# Shaping a nanobody against L-rhamnose mutarotase

A helix-borne tryptophan is the landmark of this site on bacterial L-rhamnose mutarotase, the target of the nanobody variants compared here. All structures and changes in binding are computed, not measured at the bench.

Target sequence: MSKIRRFGCVVQVRPEKLEYYKALHANPWPEVNAMIKECNLRNFSIYYKSGLLFSYLEYMGDDYEADQKKMAAHLKTQEWWQETGPCQKSLDGEPDGTLWVEMEEIYHLD

Starting nanobody: QVQLVESGGGLVQPGGSLRLSCAASGFDVGSYNMYWVRQPPGKGLEWVSGIANWRGIKIYADSVEGRFTIIRDNDKKMVYLQMTSLKTEDTAVYYCAKGLIDPDDSTGDYEGQGTQVTVSS

This is the structural model for those sequences.
């Protein structure tokens, strides 16, 4: 059986973009949702508190790298990321410029 | 105003290495998809590599996978293309670009003058 991979991630949101960011996710694009599901991602939630966005998602596929490449090559998903990415800001002190930073999982209960 | 300035090209022998640089201004490189294209002599534009703003996912054309690495440094506002095991077929003018990757659009907007890579013995 393939092991479910869980991802908890964090990023800053630009304060002047917060309301636009929320509006985007109140009306998500069906083709983007479909690509997320096709890439074997599920239970994808985004939370906001105190200038930070927190995400949780699960990966259930057999080849994570291949599925991520498929998603990144999908034009509608790229258009979506051009709307969401400019709303976000890297965490202070992050060395690589990746927006979403993966957090260490310190507890899990099925 | 968005500006992209490519540099780091040169003349190398087959099997050699180069690192291309793309200096960006007017936007946060971490917020957008960034990519490299190239134009071989007498040919159209050819997509080479991209890095997504989402989780920094890197993608490569089949012809360069395993030999080229795209790198983004948001603090320095730089995108790099680390090239190794260069072949004569890699000879081209290399451009960086911001936004959607559309390999079917040969008239795409590339902002800089590019940087020449010549692989010859």
């Amino acid at each position: 059986m393939s092991k479910i991979r869980r991802f908890g991630c964090v990023v800053q949101v630009r304060p002047e973009k917060l309301e636009y960011y929320k509006a985007l996710h109140a009306n998500p694009w069906p083709e983007v949702n479909a690509m997320i599901k096709e890439c074997n991602l599920r239970n994808f939630s985004i939370y906001y508190k105190s200038g930070l966005l927190f995400s949780y998602l699960e990966y259930m596929g057999d080849d994570y790298e291949a599925d991520q490449k498929k998603m990144a090559a999908h034009l509608k998903t790229q258009e979506w990321w051009q709307e969401t990415g400019p709303c976000q800001k890297s965490l202070d002190g992050e060395p690589d410029g990746t927006l979403w930073v993966e957090m260490e999982e310190i507890y899990h209960l099925d | 105003q968005v500006q992209l300035v490519e540099s780091g090209g040169g003349l190398v022998q087959p099997g050699g290495s180069l690192r291309l640089s793309c200096a960006a201004s007017g936007f946060d490189v971490g917020s957008y998809n960034m990519y490299w294209v190239r134009q071989p002599p007498g040919k159209g534009l050819e997509w080479v590599s991209g890095i997504a703003n989402w989780r920094g996912i890197k993608i490569y054309a089949d012809s360069v996978e395993g030999r080229f690495t795209i790198i983004r440094d948001n603090d320095k506002k730089m995108v790099y293309l680390q090239m190794t095991s260069l072949k004569t077929e890699d000879t081209a003018v290399y451009y960086c670009a911001k936004g959607l990757i559309d390999p079917d659009d040969s008239t795409g907007d590339y902002e800089g003058q590019g940087t020449q890579v010549t692989v010859s013995s």

Residues are numbered sequentially along each chain, not by an antibody scheme. In the starting model, the binder's second loop, CDR2, meets target Trp81 through Ala52, Asn53 and Trp54. CDR1 lies against target Pro86, and CDR3 against target Gln78 and Glu79. Each trial mutates the parent sequence, meaning the best design so far, and is compared with it.

## The three binding loops

Trial 1. What do two new aromatic rings, R55F/L100Y, do to the complex?

Prediction: The pair is neutral, so the parent sequence stays. Binder Arg55 only grazes the target, whereas Phe55 rests on target Cys9 and Trp100. Binder Tyr100 covers target Gln78 and Glu79, as leucine does. A hydrogen bond to Gln78 passes from the backbone of binder Ile101 to Tyr35, so gains and losses may cancel.

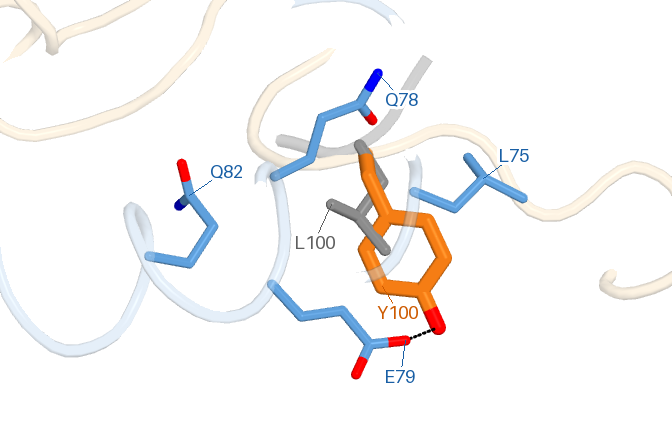
L100Y, with the old side chain gray, the new one orange, and target Leu75, Gln78, Glu79 and Gln82 blue. Here and below, any dashes link polar atoms that lie close in one sampled model; only those that persist from model to model count as bonds in the text.

Trial 2. How does D28G/S31M, in CDR1, fare?

Prediction: Computed binding holds level, and neither mutation is kept. Glycine gives up binder Asp28's salt bridge to target Arg14, while Met31 takes serine's place against target Pro86. Binder Asp75 also reaches target Pro95. The salt bridge seems dispensable, or its loss is offset.

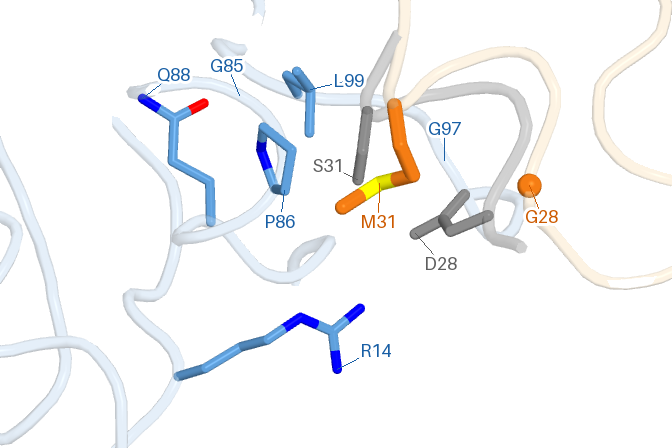
D28G/S31M near target Arg14, Pro86 and Gln88.

Trial 3. What follows from G30R/I57L, which adds a charge and moves a branch point?

Prediction: The variant ranks lower and is dropped. Binder Arg30 gains a hydrogen bond to target Ser90 and leans on Leu99, while binder Leu57 retains isoleucine's contacts with target Gln68 and Ala72. The contacts do not explain the decline, and neither mutation can be blamed alone.

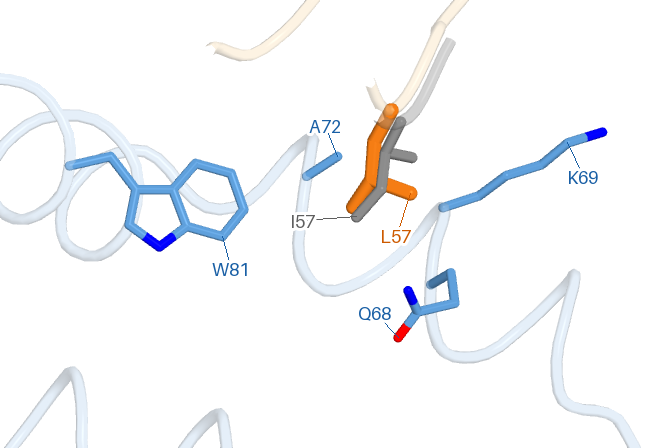
I57L beside target Gln68, Lys69, Ala72 and Trp81.

## Target Trp81 and its surroundings

Trial 4. Where does the CDR2 pair N53Y/R55T rank?

Prediction: It ranks far below the parent sequence, which stays. Binder Asn53 normally lies against target Trp81 and hydrogen-bonds to its backbone. The variant cannot be placed reliably on the target, so its contacts are unknown. Tyrosine may fit poorly in asparagine's place, but threonine could contribute too.

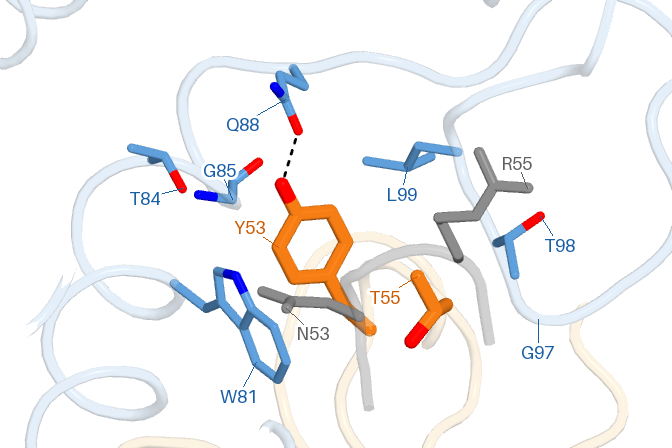
N53Y/R55T with target Trp81, Gly85, Thr98 and Leu99.

Trial 5. Does N33F, a ring in place of a CDR1 amide, change anything?

Prediction: The mutation is about neutral and is not adopted. Binder Asn33 only brushes target Gln78 and Trp81, while phenylalanine settles against both and reaches Ala72. Covering more surface does not necessarily raise predicted binding.

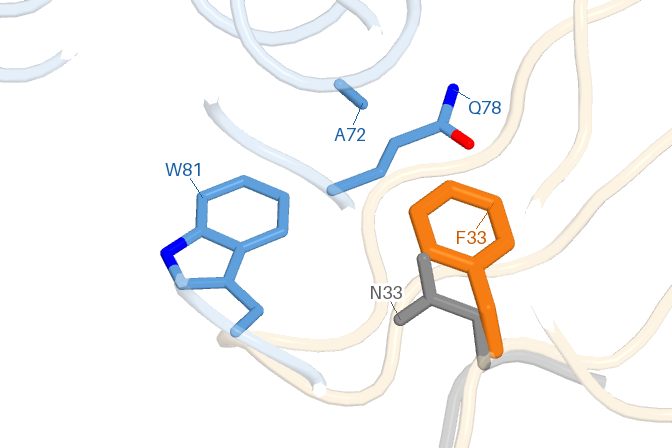
N33F facing target Ala72, Gln78 and Trp81.

Trial 6. What about K58W, at the end of CDR2?

Prediction: Computed binding goes down, so lysine stays. The lysine skims target Lys69, and tryptophan merely skims Asp96. Nearby, however, binder Asn53 loses both its hydrogen bond and its packing with target Trp81, and binder Ile57 leaves target Ala72. The bulky ring probably shifts the loop at its neighbours' expense.

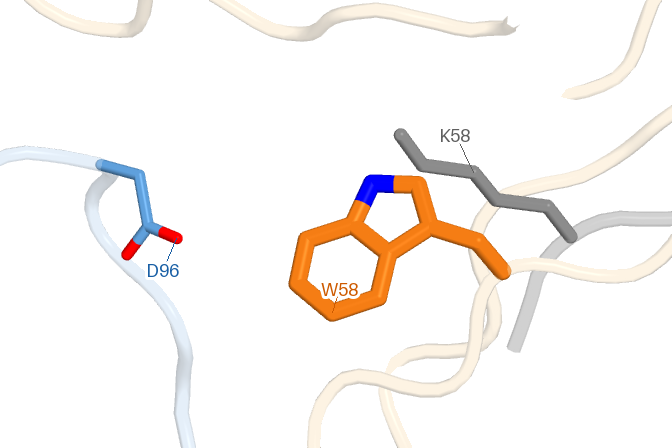
K58W near target Asp96.

Trial 7. How does N53L, a nonpolar swap of similar size, compare?

Prediction: It is expected to bind worse and is set aside. Binder Leu53 still touches target Trp81 but has no amide to bond with its backbone, and binder Ala52 loses contact with the same tryptophan. A new hydrogen bond from binder Asn33 to target Gln78 apparently does not compensate.

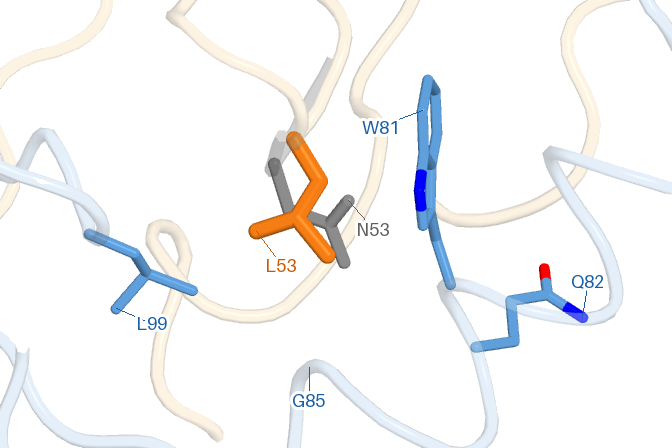
N53L beside target Trp81, Gln82, Gly85 and Leu99.

Trial 8. What happens when S31Y puts a CDR1 hydroxyl on a longer arm?

Prediction: The ranking hardly moves, and serine stays. Binder Ser31 sits on target Pro86, whereas tyrosine stretches across Gln88, Lys89, Asp96, Gly97 and Leu99, hydrogen-bonding to Ser90 and Asp96. Meanwhile, binder Asp28 loses its salt bridge to target Arg14 and approaches the negatively charged Asp96, which may cancel the gain.

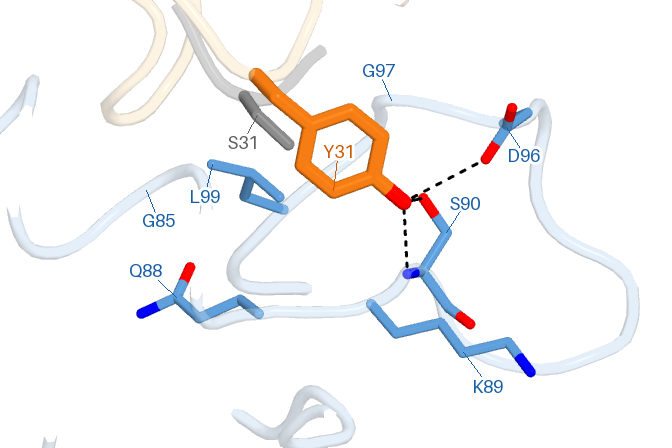
S31Y among target Gln88, Lys89, Ser90, Asp96 and Leu99.

Trial 9. What does an aromatic side chain do in N53F?

Prediction: The mutation is deleterious and is not kept. Binder Phe53 spreads over target Trp81, Gly85, Gln88 and Leu99, but asparagine's hydrogen bond disappears, as does binder Ala52's contact with Trp81. Broader packing seems a poor trade for that polar anchor.

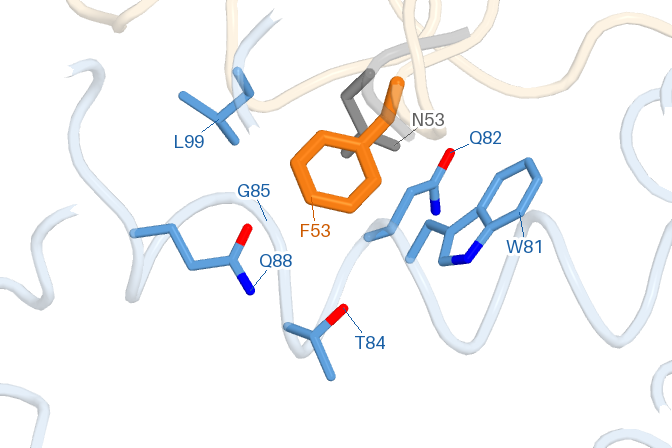
N53F with target Trp81, Gly85, Gln88 and Leu99.

Trial 10. How does the beta-branched option, N53I, perform?

Prediction: It ranks lower, leaving asparagine in place. Binder Ile53 touches target Trp81 and Gly85, and this time binder Ala52 keeps its contact. All three single substitutions at position 53 remove the hydrogen bond to Trp81's backbone, making that the likeliest common cause.

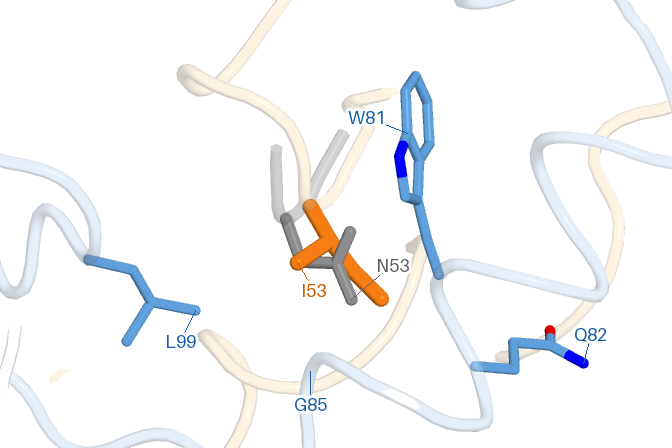
N53I next to target Trp81, Gln82 and Gly85.

## Target Trp100 and the edges of the site

Trial 11. What comes of exchanging one aromatic for another in W54Y?

Prediction: Computed binding goes up, and this variant becomes the parent sequence. Binder Tyr54 keeps tryptophan's contacts with target Met71, Trp81 and Trp100 but gives up Phe44. Next door, binder Arg55 now hydrogen-bonds to target Tyr64, lies against Trp100 and forms a backbone-to-backbone hydrogen bond with Leu99. The smaller ring plausibly lets its neighbour settle in.

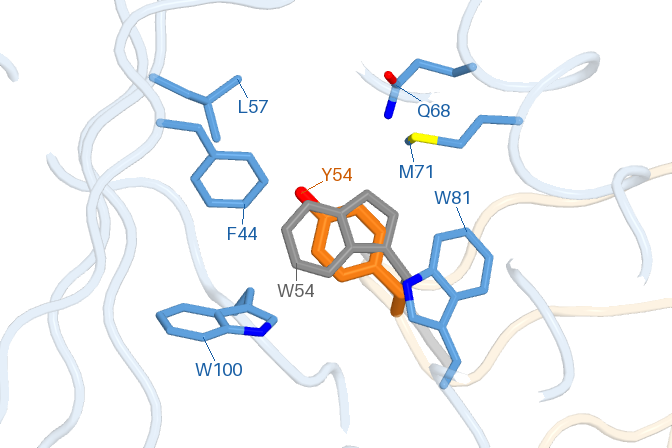
W54Y among target Phe44, Met71, Trp81 and Trp100.

Trial 12. With Tyr54 in the binder, what is the effect of R55Y?

Prediction: It destabilizes the modelled complex, so arginine stays. Binder Tyr55 contacts target Cys9 and Trp100 but lacks arginine's hydrogen bonds to Tyr64 and Leu99 and its salt bridge to Glu102. Phenylalanine may have been tolerated in trial 1 because arginine was then only loosely engaged.

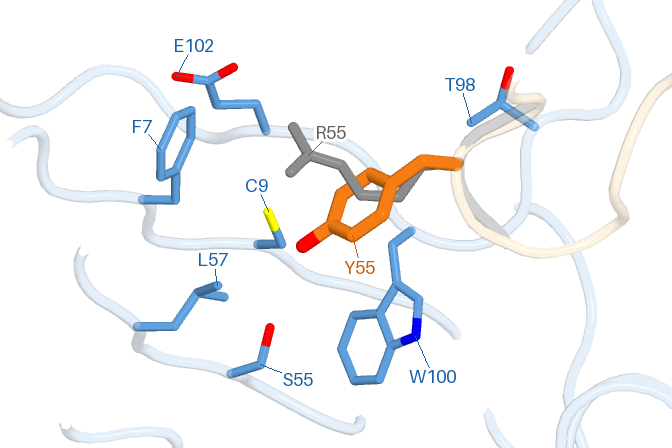
R55Y near target Phe7, Cys9, Trp100 and Glu102.

Trial 13. What if G30D/D102G adds an aspartate to CDR1 and removes one from CDR3?

Prediction: Computed binding falls sharply, and the pair is discarded. In the parent sequence, binder Gly30 lies at the fringe of target Gly97 and Leu99, and binder Asp102 rests on target Leu75. The variant has no dependable binding geometry. Moving glycines could alter either loop's shape, but the cause remains unresolved.

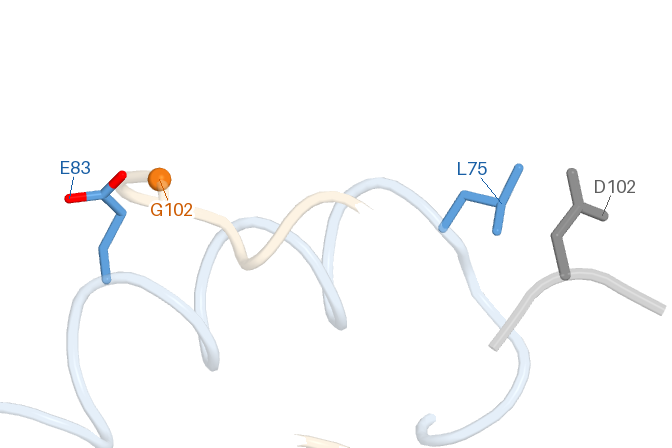
D102G, overlaid on the parent sequence's pose, with target Leu75 and Glu83.

## The Gln78 helix and the neighbouring loops

Trial 14. How does G56S/L100V, spanning CDR2 and CDR3, turn out?

Prediction: The pair is beneficial, and both mutations enter the parent sequence. Binder Gly56 has no lasting contact, whereas serine hydrogen-bonds to target Thr98. Binder Val100 keeps target Gln78 and Glu79 while trading Gln82 for Leu75. Binder Tyr32 and Asn33 now engage Gln82, and Asn33 also bonds to Gln78's backbone. Either mutation, or both, could supply the gain.

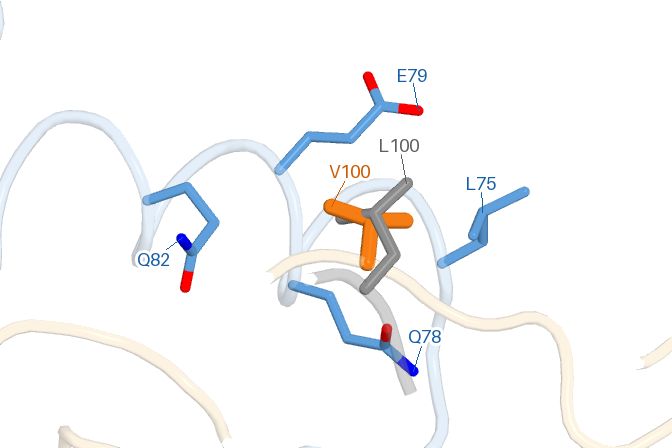
L100V against target Leu75, Gln78, Glu79 and Gln82.

Trial 15. Where does V100A/S106V, wholly within CDR3, place?

Prediction: It ranks higher and becomes the parent sequence. Binder Ala100 still meets target Gln78 and Glu79 but no longer reaches Leu75, and binder Asn33 loses its bond to Gln78's backbone. Binder position 106 makes no persistent contact as either serine or valine. These contacts leave the improvement unexplained.

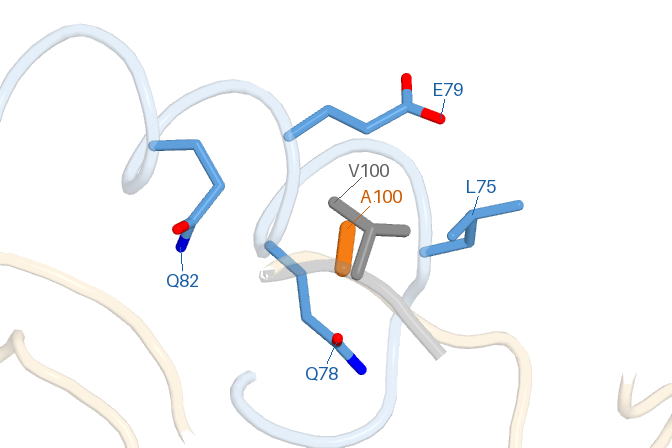
V100A beside target Leu75, Gln78, Glu79 and Gln82.

Trial 16. What does the long, flexible side chain of A100M bring?

Prediction: The mutation is strongly deleterious, so alanine stays. Binder Met100 retains target Gln78 and Glu79 and adds Leu75, which binder Asp102 also touches. The contacts alone do not account for so large a drop, though fitting a long chain here may strain this version of the loop.

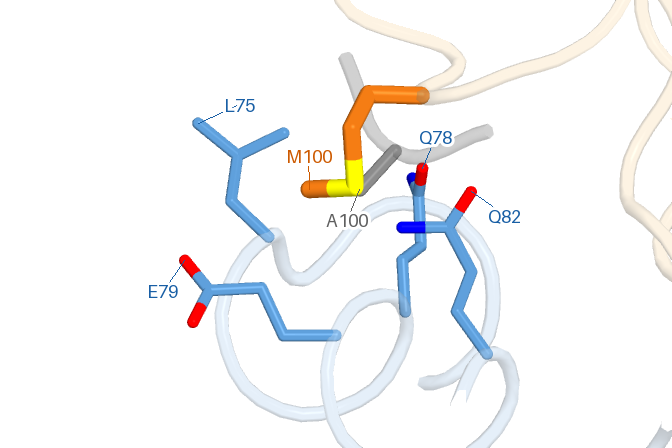
A100M with target Leu75, Gln78, Glu79 and Gln82.

Trial 17. What if S31K/R55Q moves a positive charge from CDR2 to CDR1?

Prediction: The variant is expected to bind far worse and is rejected. No trustworthy arrangement of the complex emerges. Binder Ser31 makes only glancing contacts in the parent sequence, including one with target Arg14, which might repel lysine. Glutamine also cannot reproduce binder Arg55's salt bridge to target Glu102. The two effects cannot be separated.

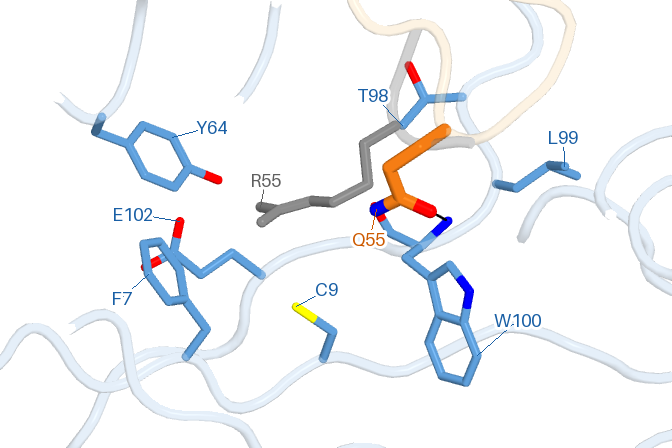
R55Q near target Tyr64, Leu99, Trp100 and Glu102.

Trial 18. How does the complex respond to G99K, near the start of CDR3?

Prediction: Computed binding declines, and glycine is retained. Binder Gly99 lightly brushes target Gln78 and Gln82, and lysine only the latter. Binder Asn33 and Tyr35 gain hydrogen bonds to Gln78, but binder Ala100 loses both Gln78 and Glu79. Glycine may allow the loop shape that holds alanine against the helix.

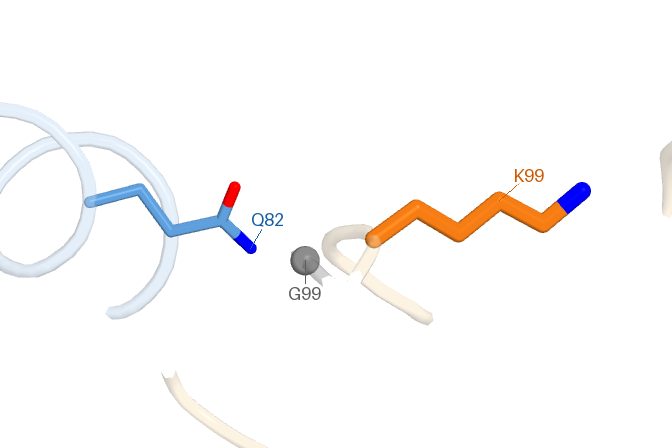
G99K beside target Gln82.

## The interface as a whole

The best design comes from trial 15. It carries W54Y/G56S/L100A/S106V relative to the start, is predicted to bind far better, and has a confidently modelled interface.

Final nanobody: QVQLVESGGGLVQPGGSLRLSCAASGFDVGSYNMYWVRQPPGKGLEWVSGIANYRSIKIYADSVEGRFTIIRDNDKKMVYLQMTSLKTEDTAVYYCAKGAIDPDDVTGDYEGQGTQVTVSS

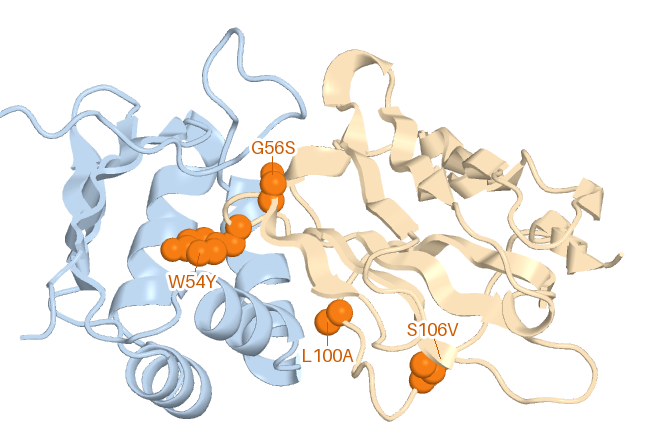
The final complex, with the target pale blue, the binder pale orange, and side chains that differ from the start shown as orange spheres.

The predictions favor a CDR2 that combines packing with well-placed polar groups. Binder position 53 calls for asparagine, bonded to the backbone of target Trp81. Position 54 prefers tyrosine to tryptophan against target Met71, Trp81 and Trp100. Alongside that tyrosine, position 55 wants arginine, linking target Tyr64, Leu99, Trp100 and Glu102. Binder Ser56 adds a bond to target Thr98, although, like binder Val106, it is never tested alone.

In the final CDR3, the predictions favor small residues by target Gln78 and Glu79: glycine over lysine at binder position 99, and alanine over methionine at 100. Around this core, binder Ile57 and Ile59 cover target Ala72, while binder Asp28 and Glu65 pair with target Arg14 and Lys69.

The changes to avoid, by these predictions, are hydrophobic replacements for binder Asn53, removal of an engaged Arg55, tryptophan at 58, and long side chains at 99 or 100 in the final loop. Larger side chains at binder positions 31 and 33 can add contacts, but none tried here improves computed binding.